# Mutational analysis of a minibinder against dihydroneopterin aldolase

The target was dihydroneopterin aldolase from Pseudomonadota.

Target sequence: MTAKNTLSIAPKNNPKIGKRSVIMTEIEVMCSIGLHDFEKQAKQRVLIDLEVALDPDNEPNSDNVDDTLDYDKIREGVIAIATDRHHDLQETLARRILDCILAMKDVVGVIVMTSKPDVYPDCRSVSYRISAGDI

Starting binder sequence: GYLEKLKKKLIKRKQELSEKEYDVSQIIRKLEKQLRAAGGKSEVLKKKLKIYRKKKAGIVKKIKAVYQQLKKVERLMQ

The two are predicted to dock like this:
């Protein structure tokens, strides 16, 4: 709004932002994960995909890194959770990641997917996907 | 016994394959960055990527096979 005259109406082609998100694809982490004893003795790669929904009303006010979600902190949090202990189930790992990200400021929703790509010869991976919030 | 010794060998083999997979994946990531910098248009880089992606697929296939062998060995030990 630049003036108090009749121009208080927004331009016709100014879009209403419906959804905005940050997507991180195939974060690769060496994890202690799985029910088998050999999985408890050696790590395997896990791929982690995230979609993090942000409040549509909180777009950055300026072209400044301080006005945006710090995806370095998301990455660091994901890696810390994935490596801090053994997980028997992908569900437990995915839920811990979900809870961590959903607690971050300005996050309104999250999709998390974990993938074990090194298990079966006849499929690309075994994946678990969970979501919460407005996404 | 025989099964415990075999299990240890398979765990070590899987770790060695995982190291090879990691090395090849790093090469692929470097080539992908170079291809993006070339606007996605370099046929030389596309050819190199195809070769390394096939190599990675072969290593992953071996890792998957060792995973299944470990499952079988553990079942036989019970």
């Amino acid at each position: 709004m630049t003036a108090k005259n009749t121009l208080s109406i927004a331009p016709k082609n100014n879009p209403k932002i419906g959804k905005r998100s940050v997507i991180m694809t195939e974060i690769e982490v060496m994890c202690s994960i799985g029910l088998h004893d050999f999985e408890k003795q050696a790590k395997q790669r896990v791929l982690i995909d995230l979609e993090v929904a942000l409040d549509p009303d909180n777009e950055p006010n300026s072209d400044n890194v301080d006005d945006t979600l710090d995806y370095d902190k998301i990455r660091e949090g994901v890696i810390a959770i994935a490596t801090d202990r053994h997980h028997d189930l992908q569900e437990t790992l995915a839920r811990r990641i979900l809870d961590c990200i959903l607690a971050m400021k300005d996050v309104v929703g999250v999709i998390v997917m974990t993938s074990k790509p090194d298990v079966y010869p006849d499929c690309r991976s075994v994946s678990y996907r969970i979501s919460a919030g407005d996404i | 016994g025989y099964l415990e010794k075999l299990k240890k060998k398979l765990i070590k083999r899987k770790q060695e394959l995982s190291e090879k997979e990691y090395d090849v994946s790093q090469i692929i990531r470097k080539l992908e960055k170079q291809l993006r910098a070339a606007g996605g248009k370099s046929e030389v880089l596309k050819k190199k990527l195809k070769i390394y992606r096939k190599k990675k697929a072969g290593i992953v296939k071996k890792i998957k096979a060792v995973y299944q062998q470990l499952k079988k060995v553990e079942r036989l030990m019970q």

All structures and binding effects described here were computed, not measured.

## 1. E21W

In the binder's first helix, E21 formed a salt bridge with target R45 and lay near the like charge of target E28. Modeling suggested that, upon the E21W mutation, the binder lost much of its affinity. The tryptophan contacted target E28, M30 and R45, but neighboring contacts rearranged, and binder R29 lost its salt bridge to target E28. The bulky indole probably shifted the helix on the target.

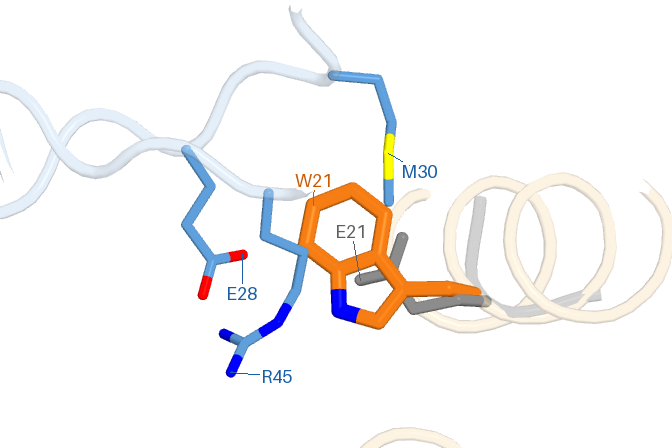
E21W with target E28, M30 and R45, the parent overlaid on the mutant's pose (old side chain gray, new one orange, target residues blue). These views use one predicted model apiece and draw its polar contacts as dashes; only those that persist from model to model count as bonds in the text.

## 2. Y67G and Q68K

In the second helix, binder Y67 contacted target F38 and V119 and hydrogen-bonded to E39, while binder Q68 touched target P121 and bonded to the V119 backbone. If Y67G and Q68K were made together, binding would probably be severely compromised. The mutant could not be placed reliably on the target. Glycine removes the aromatic ring and tends to destabilize helices, but its effect could not be separated from that of the lysine.

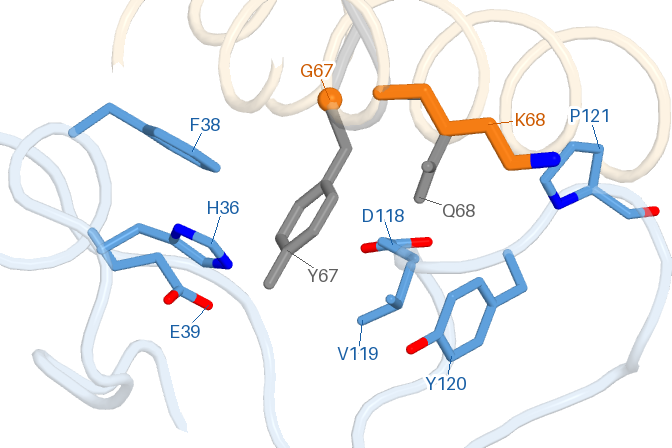
Y67G and Q68K overlaid on the parent's pose, with target residues including F38, E39, V119 and P121.

## 3. Y67I

Y67I replaced only the binder tyrosine that met target F38, E39 and V119. The mutation was predicted to render the binder far less potent at binding than the parent sequence. Isoleucine touched target F38 and D118 but lost the E39 hydrogen bond and the V119 contact. Hydrophobicity alone appeared insufficient at a site suited to tyrosine's long ring and hydroxyl.

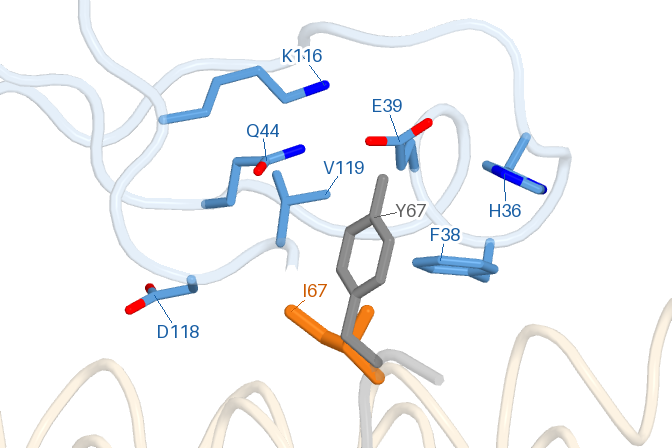
Y67I with target residues including F38, E39, D118 and V119.

## 4. L70F

Binder L70, in the second helix, rested against target F38. With L70F, predicted binding suffered greatly. No dependable bound structure emerged, so the new contacts were unknown. Although two aromatic rings can pack well, the space beside target F38 may not have accommodated a larger, more rigid side chain.

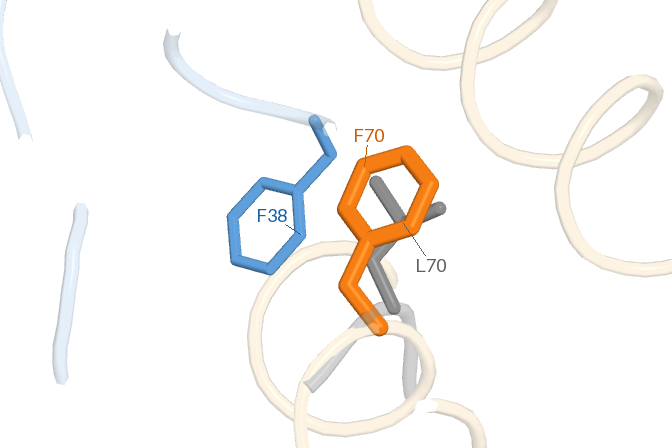
L70F with target F38.

## 5. K56W

Binder K56, in the second helix, sat near target R45, another positive charge. Modeling suggested that K56W sharply reduced affinity. The mutant's position on the target was uncertain, and the parent's contacts did not explain the loss. Any relief of charge repulsion may have been outweighed by the cost of fitting a large hydrophobic ring.

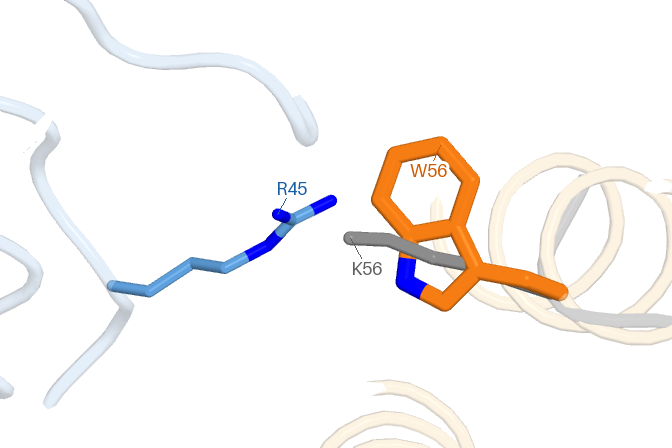
K56W overlaid on the parent's pose, with target R45.

## 6. E74L

Near the end of the second helix, binder E74 lay against target D37 and F38 and hydrogen-bonded to their backbone, despite the negative charge of D37. If E74L were made, binding would probably be compromised. Leucine still touched both residues but could not make the hydrogen bonds, and binder Q15 lost contact with target A42. The backbone bonds were apparently worth more than the removal of a like charge.

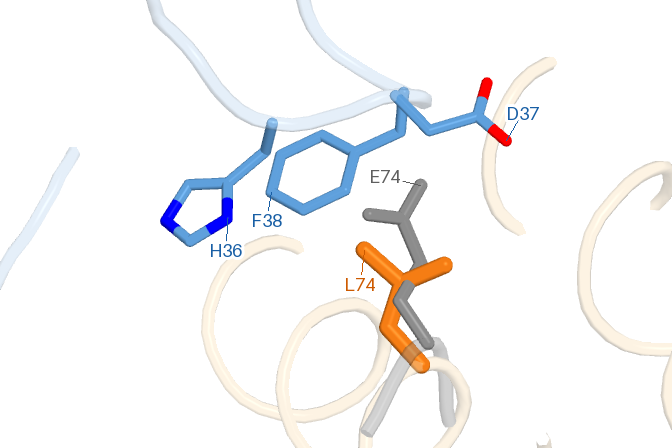
E74L with target H36, D37 and F38.

## 7. E74R

E74R reversed the charge of the same binder glutamate, which bonded to the backbone of target D37 and F38. Relative to the parent sequence, the mutant was expected to be a much less potent binder. Its binding mode could not be established. Arginine might in principle pair with target D37, but it cannot accept hydrogen bonds from backbone amides, which was probably the role of the glutamate.

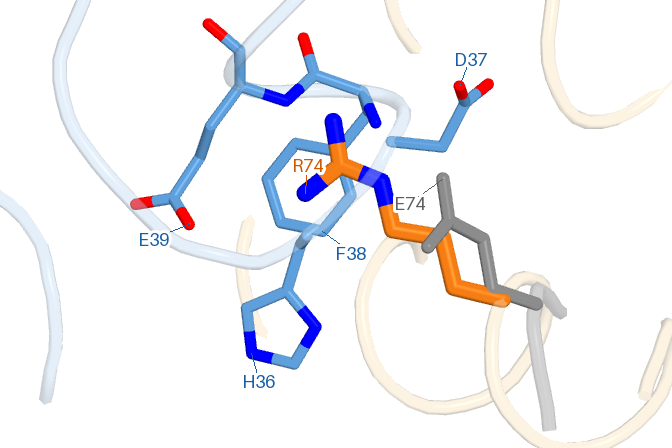
E74R overlaid on the parent's pose, with target H36, D37, F38 and E39.

## 8. L70Q

L70Q put a polar side chain where binder L70 had contacted target F38. Computed binding suffered heavily, and no reliable complex was obtained. An amide was probably a poor partner for the phenyl ring. Together with L70F, this suggested that the position needed both the hydrophobicity and the shape of leucine.

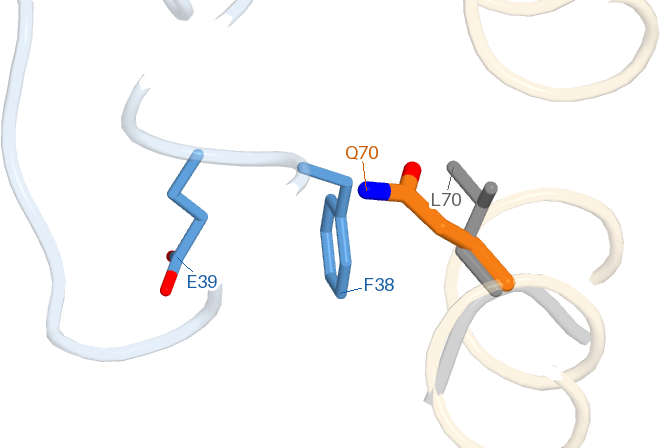
L70Q overlaid on the parent's pose, with target F38 and E39.

## 9. Y22F and I63V

Binder Y22, in the first helix, had no consistent target contact, and binder I63, in the second, touched target D118. Modeling suggested that, with Y22F and I63V, the binder gained affinity, and this mutant became the parent sequence. F22 lay across the target strand at E28, V29 and M30, while V63 kept the D118 contact. Binder S25 and Q26 gained hydrogen bonds to target E28, and binder E21 now lay near target D118 instead of E28. Removing the hydroxyl may have let the ring settle onto the strand, although neither mutation was tested alone.

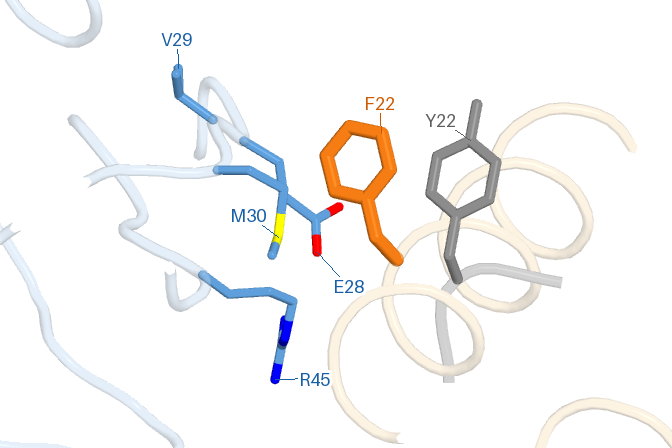
Y22F with target E28, V29, M30 and R45.

## 10. I11F

Binder I11, in the first helix, contacted target F38 and Q41. If I11F were introduced, binding would probably be weakened. Phenylalanine kept both contacts and reached target A42, but binder F22 lost target V29 and binder K71 lost target F38. The larger ring seemed to gain local contact at the expense of the fit elsewhere.

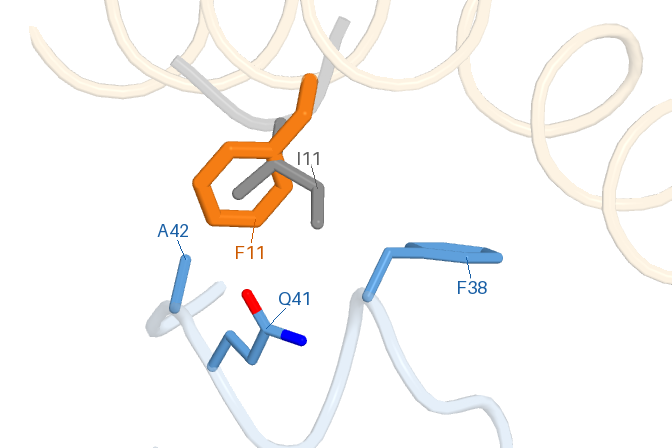
I11F with target F38, Q41 and A42.

## 11. S25K and Q26K

Binder S25 and Q26, in the first helix, both hydrogen-bonded to target E28. Together, S25K and Q26K were predicted to leave the binder far less potent at binding than the parent sequence. K25 formed a salt bridge with target E28 but also approached target R45, and K26 made no lasting contact. Binder F22 lost its packing against target E28, V29 and M30. The new ion pair probably could not repay that loss, though the two lysines' separate effects were unresolved.

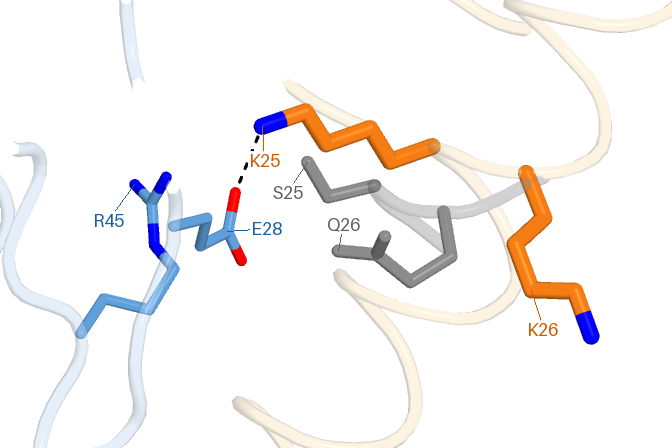
S25K and Q26K with target E28 and R45.

## 12. R29H

Binder R29, in the first helix, formed a salt bridge with target E28 and a hydrogen bond to the target E26 backbone. In the case of R29H, modeled binding suffered. Histidine only grazed target E28, and binder Q26 lost its hydrogen bond to that residue. Being shorter and mostly neutral, histidine likely lacked the reach and charge suited to this acidic patch.

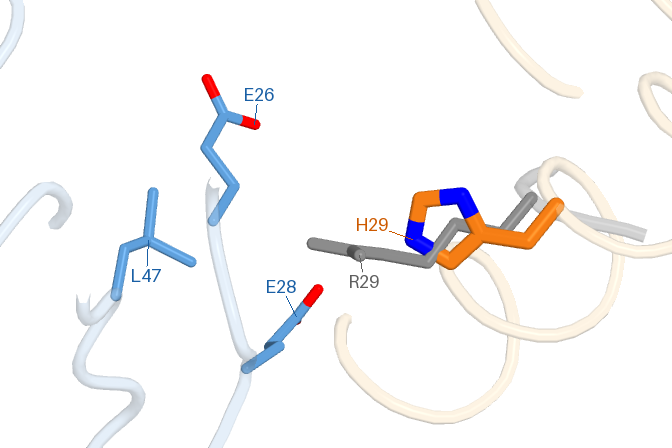
R29H with target E26, E28 and L47.

## 13. K14F

Binder K14, in the first helix, made only marginal contact with target F38, K43 and Q44. Modeling suggested that K14F raised affinity, and the mutation was carried into the parent sequence. Phenylalanine packed against target F38, A42 and Q44, with no contacts lost elsewhere. The ring probably filled available space beside F38, and removing a positive charge near target K43 may also have helped.

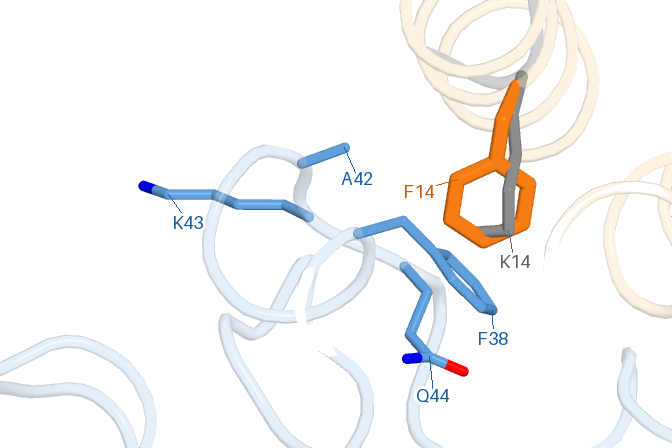
K14F with target F38, A42, K43 and Q44.

## 14. E21A

In the parent sequence, binder E21 formed a salt bridge with target R45 but lay close to the acidic target D118. If E21A were made, binding would probably be improved, so this mutation was also retained. Alanine still touched target R45, and binder K64 gained contact with target V119. Repulsion from D118 may have cost more than the salt bridge provided. The contrast with E21W, although that was made in an earlier parent, suggested that a small side chain suited this position.

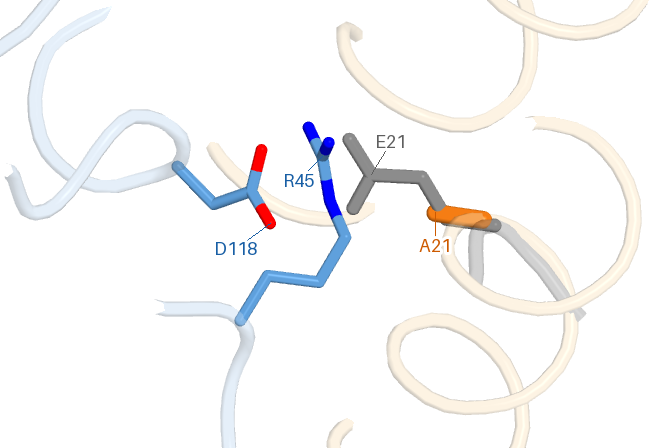
E21A with target R45 and D118.

## 15. E74R

E74R was tested again in the updated parent sequence, where binder E74 still bonded to the backbone of target D37 and F38. The mutation was predicted to make the binder less potent at binding, by a smaller margin than before. Arginine merely brushed target H36 and formed no salt bridge with D37. Binder Q26 and R29 also lost, respectively, a hydrogen bond and packing with target E28. As with E74L, the missing backbone bonds were the likely cause.

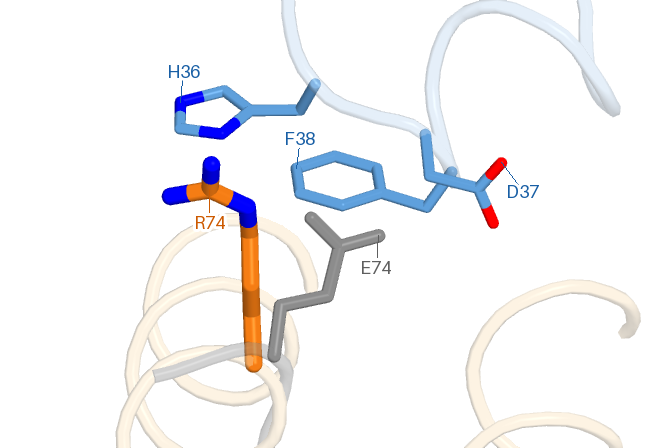
E74R with target H36, D37 and F38.

## 16. V63Y

Binder V63, in the second helix, lay against target D118. With V63Y, predicted binding suffered severely. Tyrosine kept that contact and added a hydrogen bond to target Q44. However, binder A21 lost target R45, and binder K64 lost both its contact with target V119 and its bond to the target C123 backbone. The large ring probably wedged the binder out of position at a site that had accommodated isoleucine and valine.

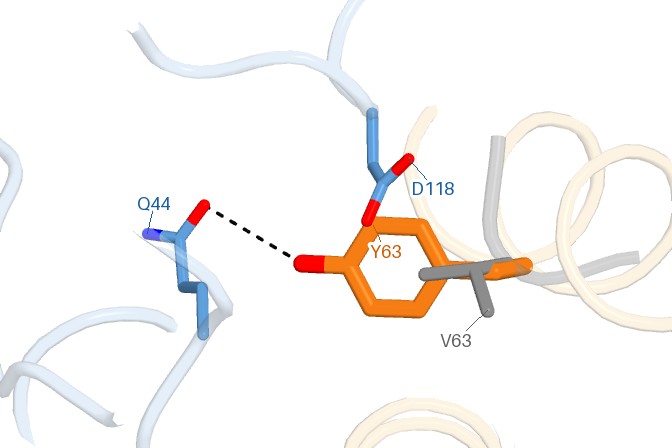
V63Y with target Q44 and D118.

## Final design and target preferences

The best design was mutant 14, which carried K14F, E21A, Y22F and I63V. It was predicted to bind far better than the starting sequence, and its interface was modeled with confidence.

Final binder sequence: GYLEKLKKKLIKRFQELSEKAFDVSQIIRKLEKQLRAAGGKSEVLKKKLKIYRKKKAGIVKKVKAVYQQLKKVERLMQ

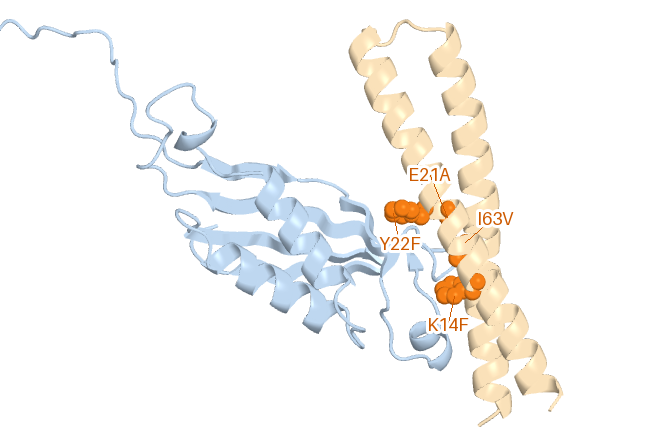
The final complex, with the target pale blue, the binder pale orange and the side chains that differ from the start as orange spheres.

The predictions favored a binder that surrounded target F38 with well-fitted hydrophobic side chains: isoleucine at binder position 11, phenylalanine at 14, leucine at 70 and tyrosine at 67, which also hydrogen-bonded to target E39. Glutamate was preferred at binder position 74, where it bonded to the backbone of target D37 and F38.

Along target E26 to M30, the favored binder residues were phenylalanine at 22, neutral hydrogen-bonding side chains at 25 and 26, and arginine at 29. Near target R45 and D118, the predictions favored alanine at binder position 21 and a compact aliphatic residue at 63. Binder K64 and Q68 bonded to the backbone of the target loop from V119 to C123, though neither was varied alone.

The predictions disfavored large aromatic residues at binder positions 11, 21, 56, 63 and 70, glutamine at 70, and paired lysines at 25 and 26. A new contact generally did not pay when it came with the loss of established packing or backbone hydrogen bonds.